Minibinder designs against a bacterial PD(D/E)XK endonuclease domain-containing protein

Target sequence: MFARVPYADLNSRQRENYNFHKLAARMADYGFNCIRLTDDWQGADFIAVHVDGETFLKVQLKGRLVIDRKYLGKQIYVAFLHGDEAYLYDHDAFVRHLETNGLIGDASVTWHDKGFRSWPSPPAWAITYLQDYRISA

Starting minibinder: QSAAEIAAEAARLIKKIIIEVYGEEDPGEDFSNRHFGSLEADENFLAFLAIFYQEAHRQGLTQKQIENLLKWLARLEKKANQ

The two are predicted to dock like this:
């Protein structure tokens, strides 16, 4: 008999592994096999390979919703867990959506100066956008 | 199927893909320098492809599916080195 372990009791590396296994299990319902990388190859934590044998994704697994200038032009999908939901979004398409709709905050110092932004909890407008990118159990 | 047989299958497929993606056989150091910047970088990428072959084979992908995967990886590497 094995006891459940609360997520809060996991260290940072254990949480990353936990998130990967949870995400990968959901992506399996969509026909994806997820292959983890030991090194960041072209900005990816893992490669998702579809059973059709023709669809492949470079995926970055994050603890929260993010945008990062270093992913631009690299065909990166970003995945994260929030509550009981998993999301998988095209990074550059999301950045374009934010810019087009003025949602970065036009003078965002972090994005302008550091080329990176994350949200500890996705705001309501982001959840609305992400409904179409949800990986449902 | 033995580990040696799987490794031989991987080597054959990787050679085919390198010819297809780069448009030439690997003539050694000159090829490596043109396309990877060094012999070591070339050898590292070939080892990387072998790892993906092994995992894809373990997951039950067909030879055609593995060929498509490795071609995609090789095309991405070629683009990154331009």

Nothing here has been measured at the bench: all structures and all effects on binding are a model's predictions.

1. Would the W72L design be a stronger or a weaker candidate for binding the target? Far weaker, by prediction. The binder's Trp72, on helix 3, lies against the target's Ile47, Phe56 and Lys58. The mutant has no reliable bound structure, but leucine is probably too small to cover that patch. The starting design remains the parent sequence, which is replaced only when a design beats it.

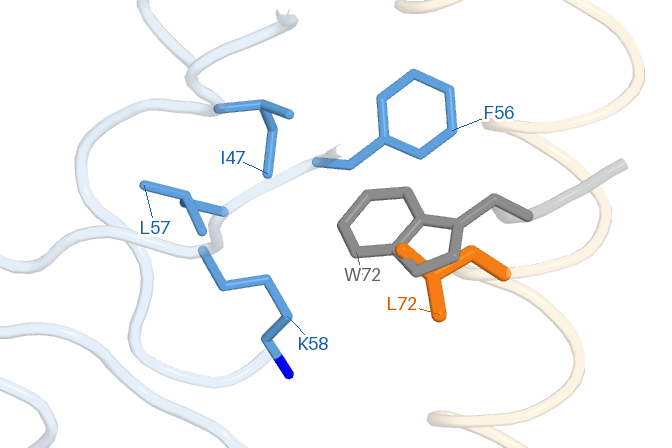
W72L is shown with the old side chain in gray, the new one in orange, and target residues Ile47, Phe56, Leu57 and Lys58 in blue. Only one of the repeated predictions is pictured each time, with dashes for its possible hydrogen bonds; only those that persist from model to model count as bonds in the text.

2. Would L73I be considered an affinity-maturing change? No, predicted affinity stays about flat, and the mutation is not kept. Leucine and isoleucine at this helix 3 position both touch the target's Trp41, so the different branching seems to matter little in this parent sequence.

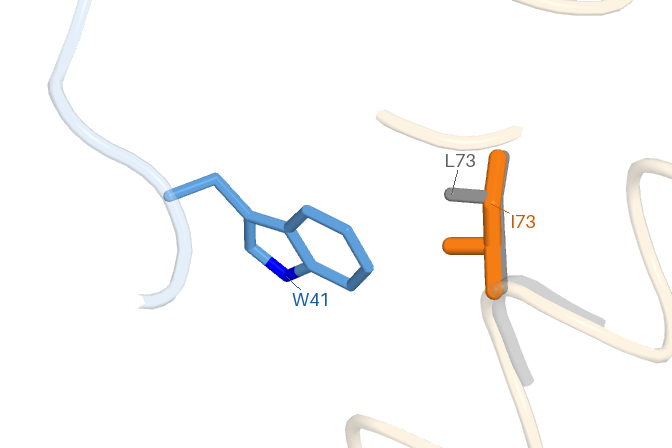
L73I is shown beside the target's Trp41.

3. Is binding to the target worse or better with N68Y? Far worse, the model predicts. Asn68 on the binder's helix 3 hydrogen-bonds to the backbone of target Gly53 and rests against Phe56. The mutant cannot be placed with confidence; a bulky tyrosine may be unable to reproduce that close polar contact.

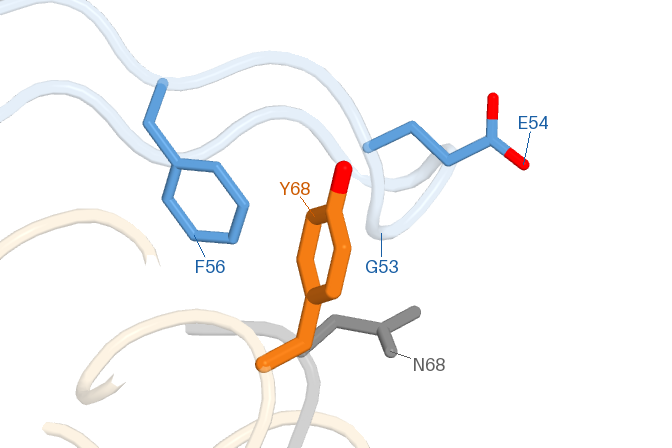
N68Y appears with target residues Gly53, Glu54 and Phe56.

4. Does W72F reduce the binder's affinity for the target? Yes, it reduces predicted affinity, though less than W72L does. No dependable complex emerges, but an aromatic ring plausibly preserves some of tryptophan's coverage of the target's Ile47, Phe56 and Lys58.

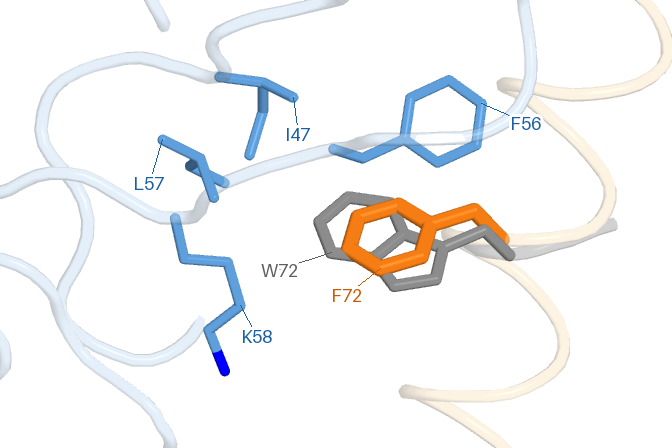
W72F is drawn with target residues Ile47, Phe56, Leu57 and Lys58.

5. True or false: the L73V design binds the target less tightly than the parent sequence does? True, it is predicted to bind less tightly. Its placement is uncertain, but valine, a carbon smaller than leucine or isoleucine, may not reach the target's Trp41 as they do.

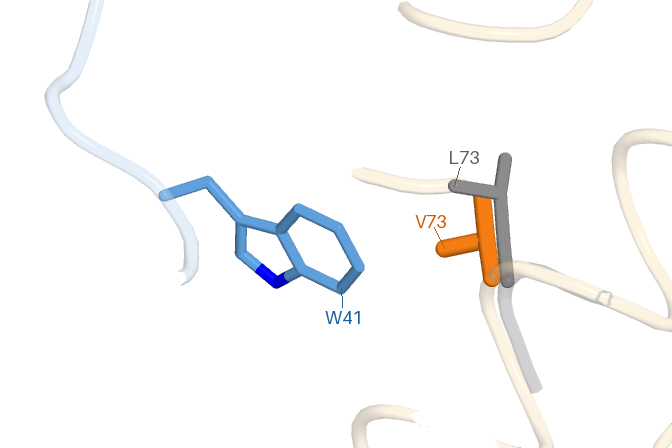
L73V appears next to the target's Trp41.

6. Would L76Y make a stronger or a weaker candidate? A much weaker one, as modelled. The binder's Leu76, on helix 3, sits against target Trp41 and Lys58, and its backbone hydrogen-bonds to Gln42. The mutant settles into no clear binding mode, perhaps because a rigid ring fits poorly among these neighbours.

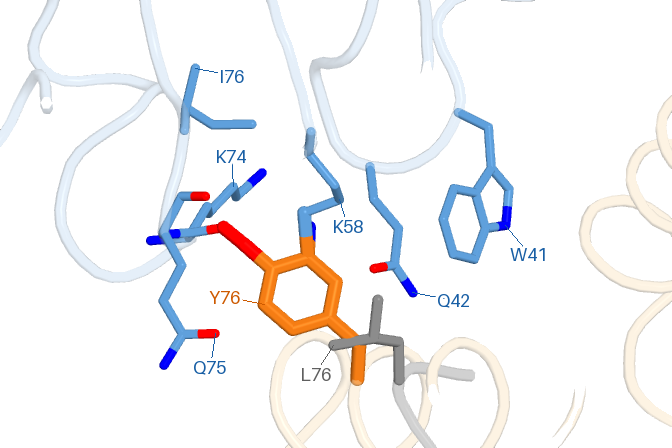
L76Y is shown among target residues including Trp41, Gln42 and Lys58.

7. Would L69F count as an affinity-maturing mutation? No, it sharply erodes predicted affinity. Leu69 on the binder's helix 3 nestles against the target's Val49 and Phe56. Phenylalanine is also hydrophobic but may crowd this spot, although there is no trustworthy structure to confirm that.

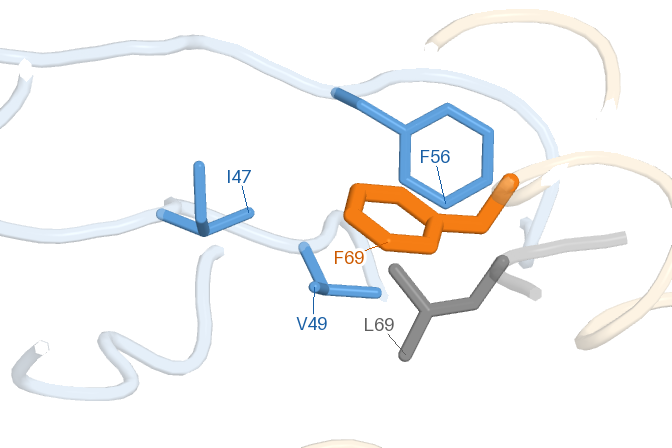
L69F is drawn with target residues Ile47, Val49 and Phe56.

8. Is binding worse or better with L76E? Far better, by prediction. Like leucine, the binder's Glu76 touches target Trp41 and hydrogen-bonds through its backbone to Gln42, but simple packing against Lys58 becomes a salt bridge. Pairing with the lysine's positive charge, which neither leucine nor tyrosine can do, likely explains the gain. This design becomes the parent sequence.

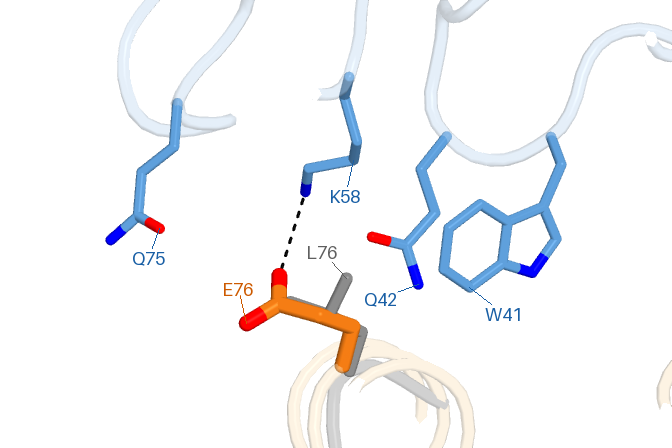
L76E appears with target residues Trp41, Gln42, Lys58 and Gln75.

9. Does I51S reduce affinity for the target? No, it leaves computed affinity about as is, and Ile51 stays. Neither side chain at this helix 2 position engages the target consistently. The binder's Gln59 loses its contact with target Asn33, at no evident cost.

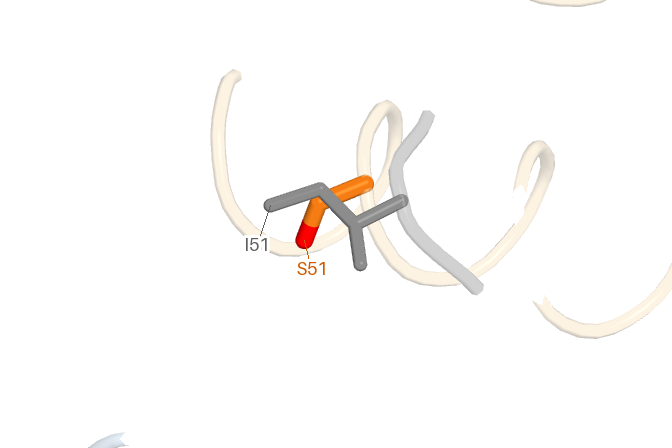
I51S is shown with no target residue near enough to draw.

10. True or false: the F48L design binds less tightly than the parent sequence? False; predicted binding is roughly equal, and the mutation is set aside. Phe48 on the binder's helix 2 touches target Leu37 and Trp41, whereas leucine reaches only Trp41. The binder's Phe45 picks up contact with Trp41, which may compensate.

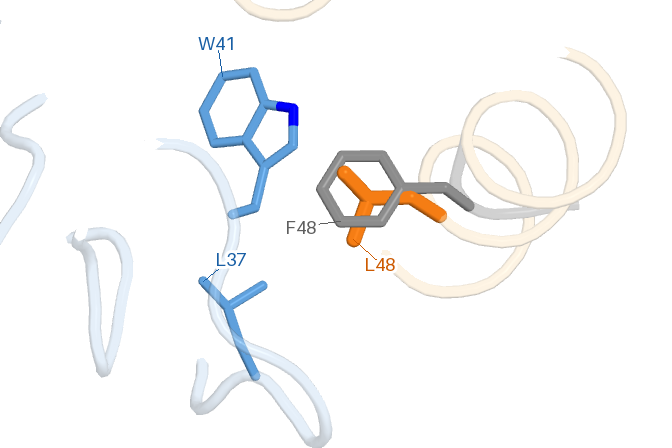
F48L is drawn beside the target's Leu37 and Trp41.

11. With Glu76 in the binder, would W72F give a stronger or a weaker candidate? Weaker again, the model suggests. Phenylalanine keeps contact with target Phe56 and Lys58 but misses Ile47, consistent with a need for tryptophan's larger ring system. Elsewhere, binder residues Phe45 and Leu73 meet target Trp41 and Ile47 respectively, while binder Gln59 leaves target Asn33.

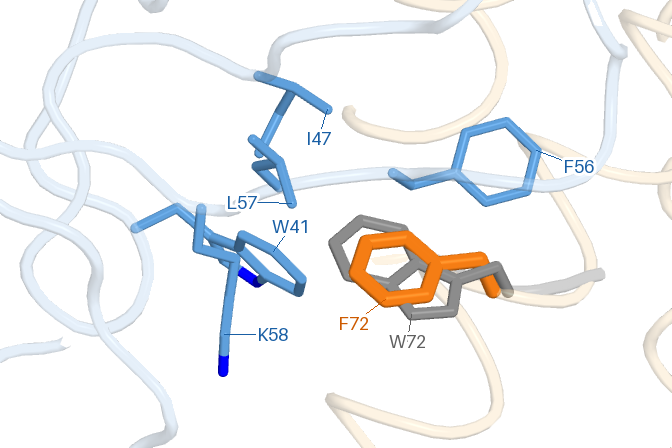
W72F appears with target residues Trp41, Ile47, Phe56, Leu57 and Lys58.

12. Would L61N be considered affinity-maturing? No, it erodes predicted affinity. Leu61, in a binder loop, only grazes target Asn33 and Val49, and asparagine makes no lasting contact. The binder shifts: its Phe48 leaves target Trp41 and its Phe52 leaves Leu37 and Ile47, while its Phe45 meets Trp41 and its Asn44 touches Asp39 and hydrogen-bonds to the Asp40 backbone. A hydrophobic residue in this loop may therefore help seat the helices.

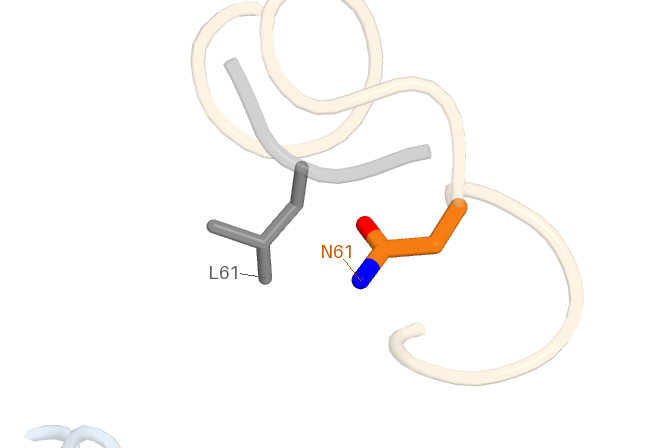
L61N is shown with the old binder laid onto the new pose and no target residue close enough to draw.

13. Is binding worse or better with Q65N? Neither; it is predicted to be essentially unchanged, so Gln65 stays. This glutamine on the binder's helix 3 hydrogen-bonds to the backbone of target Val51 and touches Gly53. The shorter asparagine keeps only the Gly53 contact, and binder Gln59 slips off target Asn33. The hydrogen bond appears dispensable.

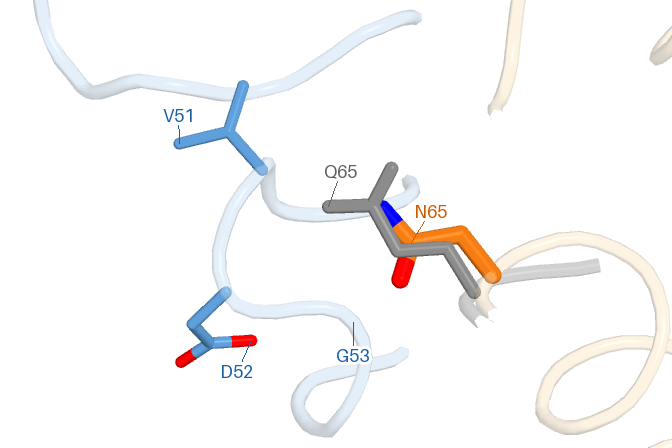
Q65N is drawn with target residues Val51, Asp52 and Gly53.

14. Does I19R reduce the binder's affinity? No, expected affinity stays about the same, and the mutation is not kept. Position 19 lies on the binder's helix 1, where neither isoleucine nor arginine has a persistent contact with the target.

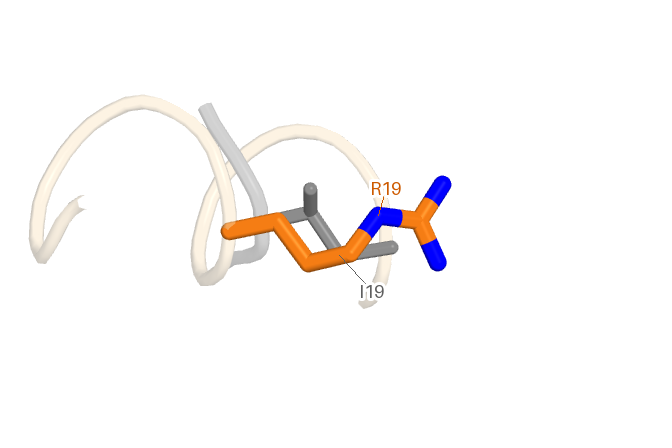
I19R appears with no target residue within drawing distance.

15. True or false: the E77W design binds less tightly than the parent sequence? True, it is predicted to bind far less tightly. Glu77 on the binder's helix 3 hydrogen-bonds to target Trp41, whereas tryptophan only leans on it, and binder Phe48 also loses target Leu37. A hydrogen-bond acceptor seems to be worth more here than added bulk.

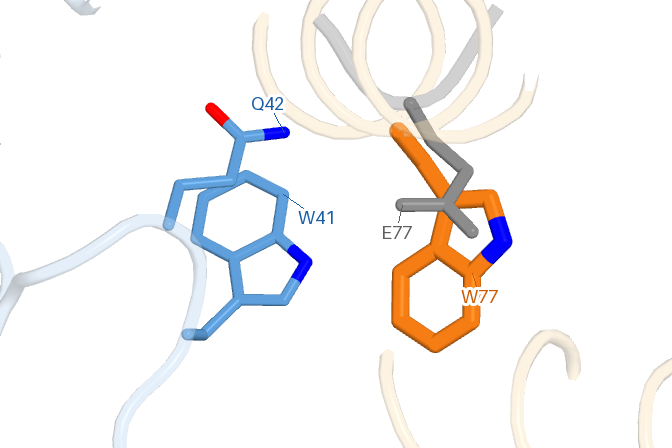
E77W is shown beside the target's Trp41 and Gln42.

16. Would the F52V design be a stronger or a weaker candidate? Stronger, by prediction, and it becomes the parent sequence. Phe52 on the binder's helix 2 covers target Ile35, Leu37 and Ile47, while valine merely brushes Leu37, so the local contacts do not explain the gain. The smaller residue may let the binder settle differently: its Leu61 now rests on target Asn33 and Val49, and its Gln59 trades contact with Asn33 for a hydrogen bond to the Cys34 backbone, though its Gln65 leaves Gly53.

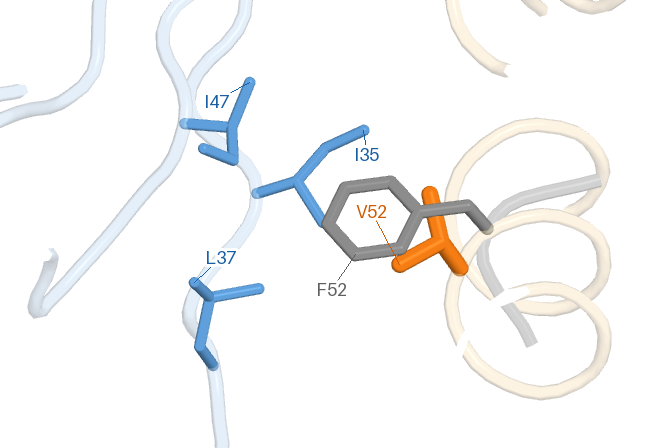
F52V is drawn with target residues Ile35, Leu37 and Ile47.

17. Would L69A be an affinity-maturing change? No, it severely erodes computed affinity. No convincing complex is found, but alanine presumably leaves a gap where the binder's Leu69 meets target Val49 and Phe56. Together with L69F, this suggests a narrow tolerance for size.

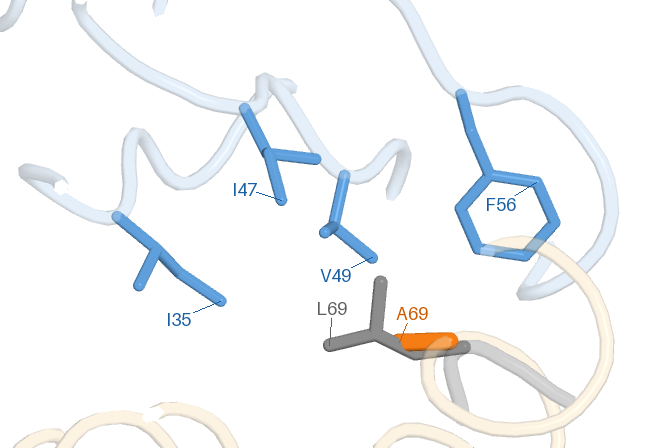
L69A appears with target residues Ile35, Ile47, Val49 and Phe56.

18. With Val52 and Glu76 in the binder, is binding worse or better with L73I? Better, the model predicts, and this design becomes the parent sequence. Leucine touches only target Trp41, while isoleucine now reaches Ile47 too. The same mutation is neutral in design 2, so its value appears to depend on the surrounding residues.

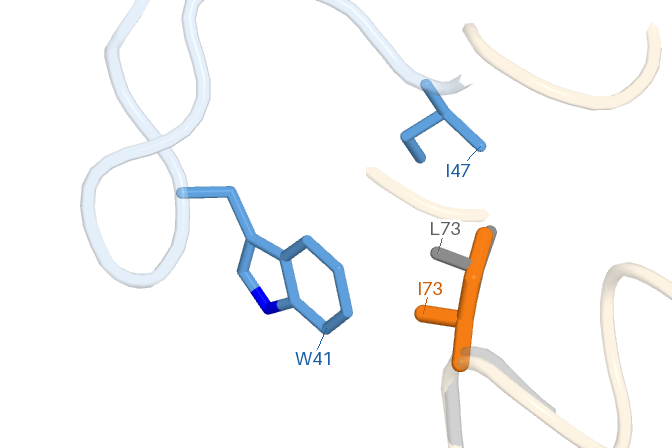
L73I is shown with the target's Trp41 and Ile47.

19. Does Q59S reduce affinity for the target? Yes, it greatly reduces predicted affinity, and Gln59 stays. This glutamine on the binder's helix 2 hydrogen-bonds to the backbone of target Cys34; serine, probably too short to reach, bonds to Asn33 instead. Binder Leu61 also loses target Val49, while binder Gln65 regains target Gly53.

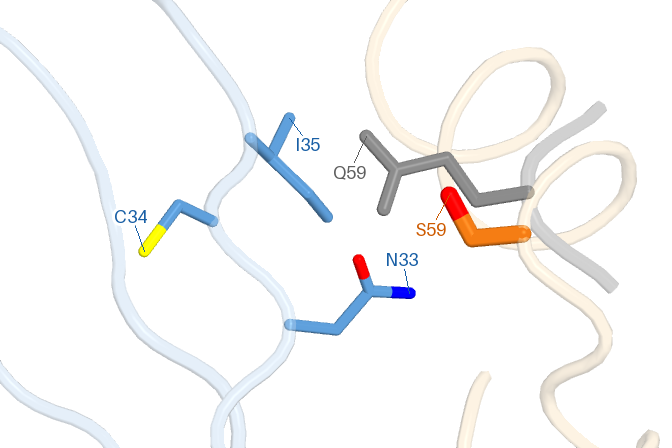
Q59S is drawn with target residues Asn33, Cys34 and Ile35.

The best overall is design 18, which carries F52V/L73I/L76E and is predicted to bind far better than the starting minibinder.

Its sequence: QSAAEIAAEAARLIKKIIIEVYGEEDPGEDFSNRHFGSLEADENFLAFLAIVYQEAHRQGLTQKQIENLLKWIAREEKKANQ

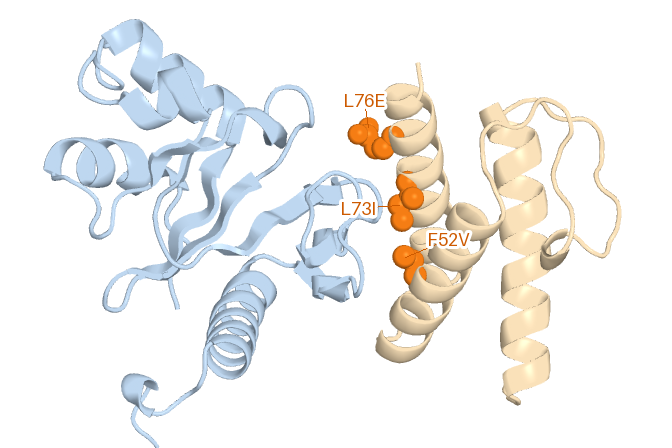
The whole final complex shows the target in pale blue and the binder in pale orange, with side chains that differ from the start as orange spheres.

What does this target want from a binder? The predictions favor a helix that covers the target's Ile47, Val49 and Phe56 on its strands and Trp41 on a nearby loop. On the binder's helix 3, that means a mid-sized leucine at 69, a broad tryptophan at 72 and, once Val52 and Glu76 are present, isoleucine at 73. They also favor polar partners around that patch: binder Glu76 for the charge of target Lys58, binder Glu77 for hydrogen bonds to Trp41 and Gln42, and binder Asn68 and Gln59 for the target backbone at Gly53 and Cys34 respectively. Elsewhere on the binder, valine is preferred to phenylalanine at 52, and leucine to asparagine at 61, while the mutations tried at 19, 48, 51 and 65 make little difference.

The predictions argue against smaller residues at binder positions 59 and 72, valine at 73, a much larger or smaller residue at 69, and bulky aromatic rings at 68, 76 and 77, where the target offers hydrogen bonds or a charge.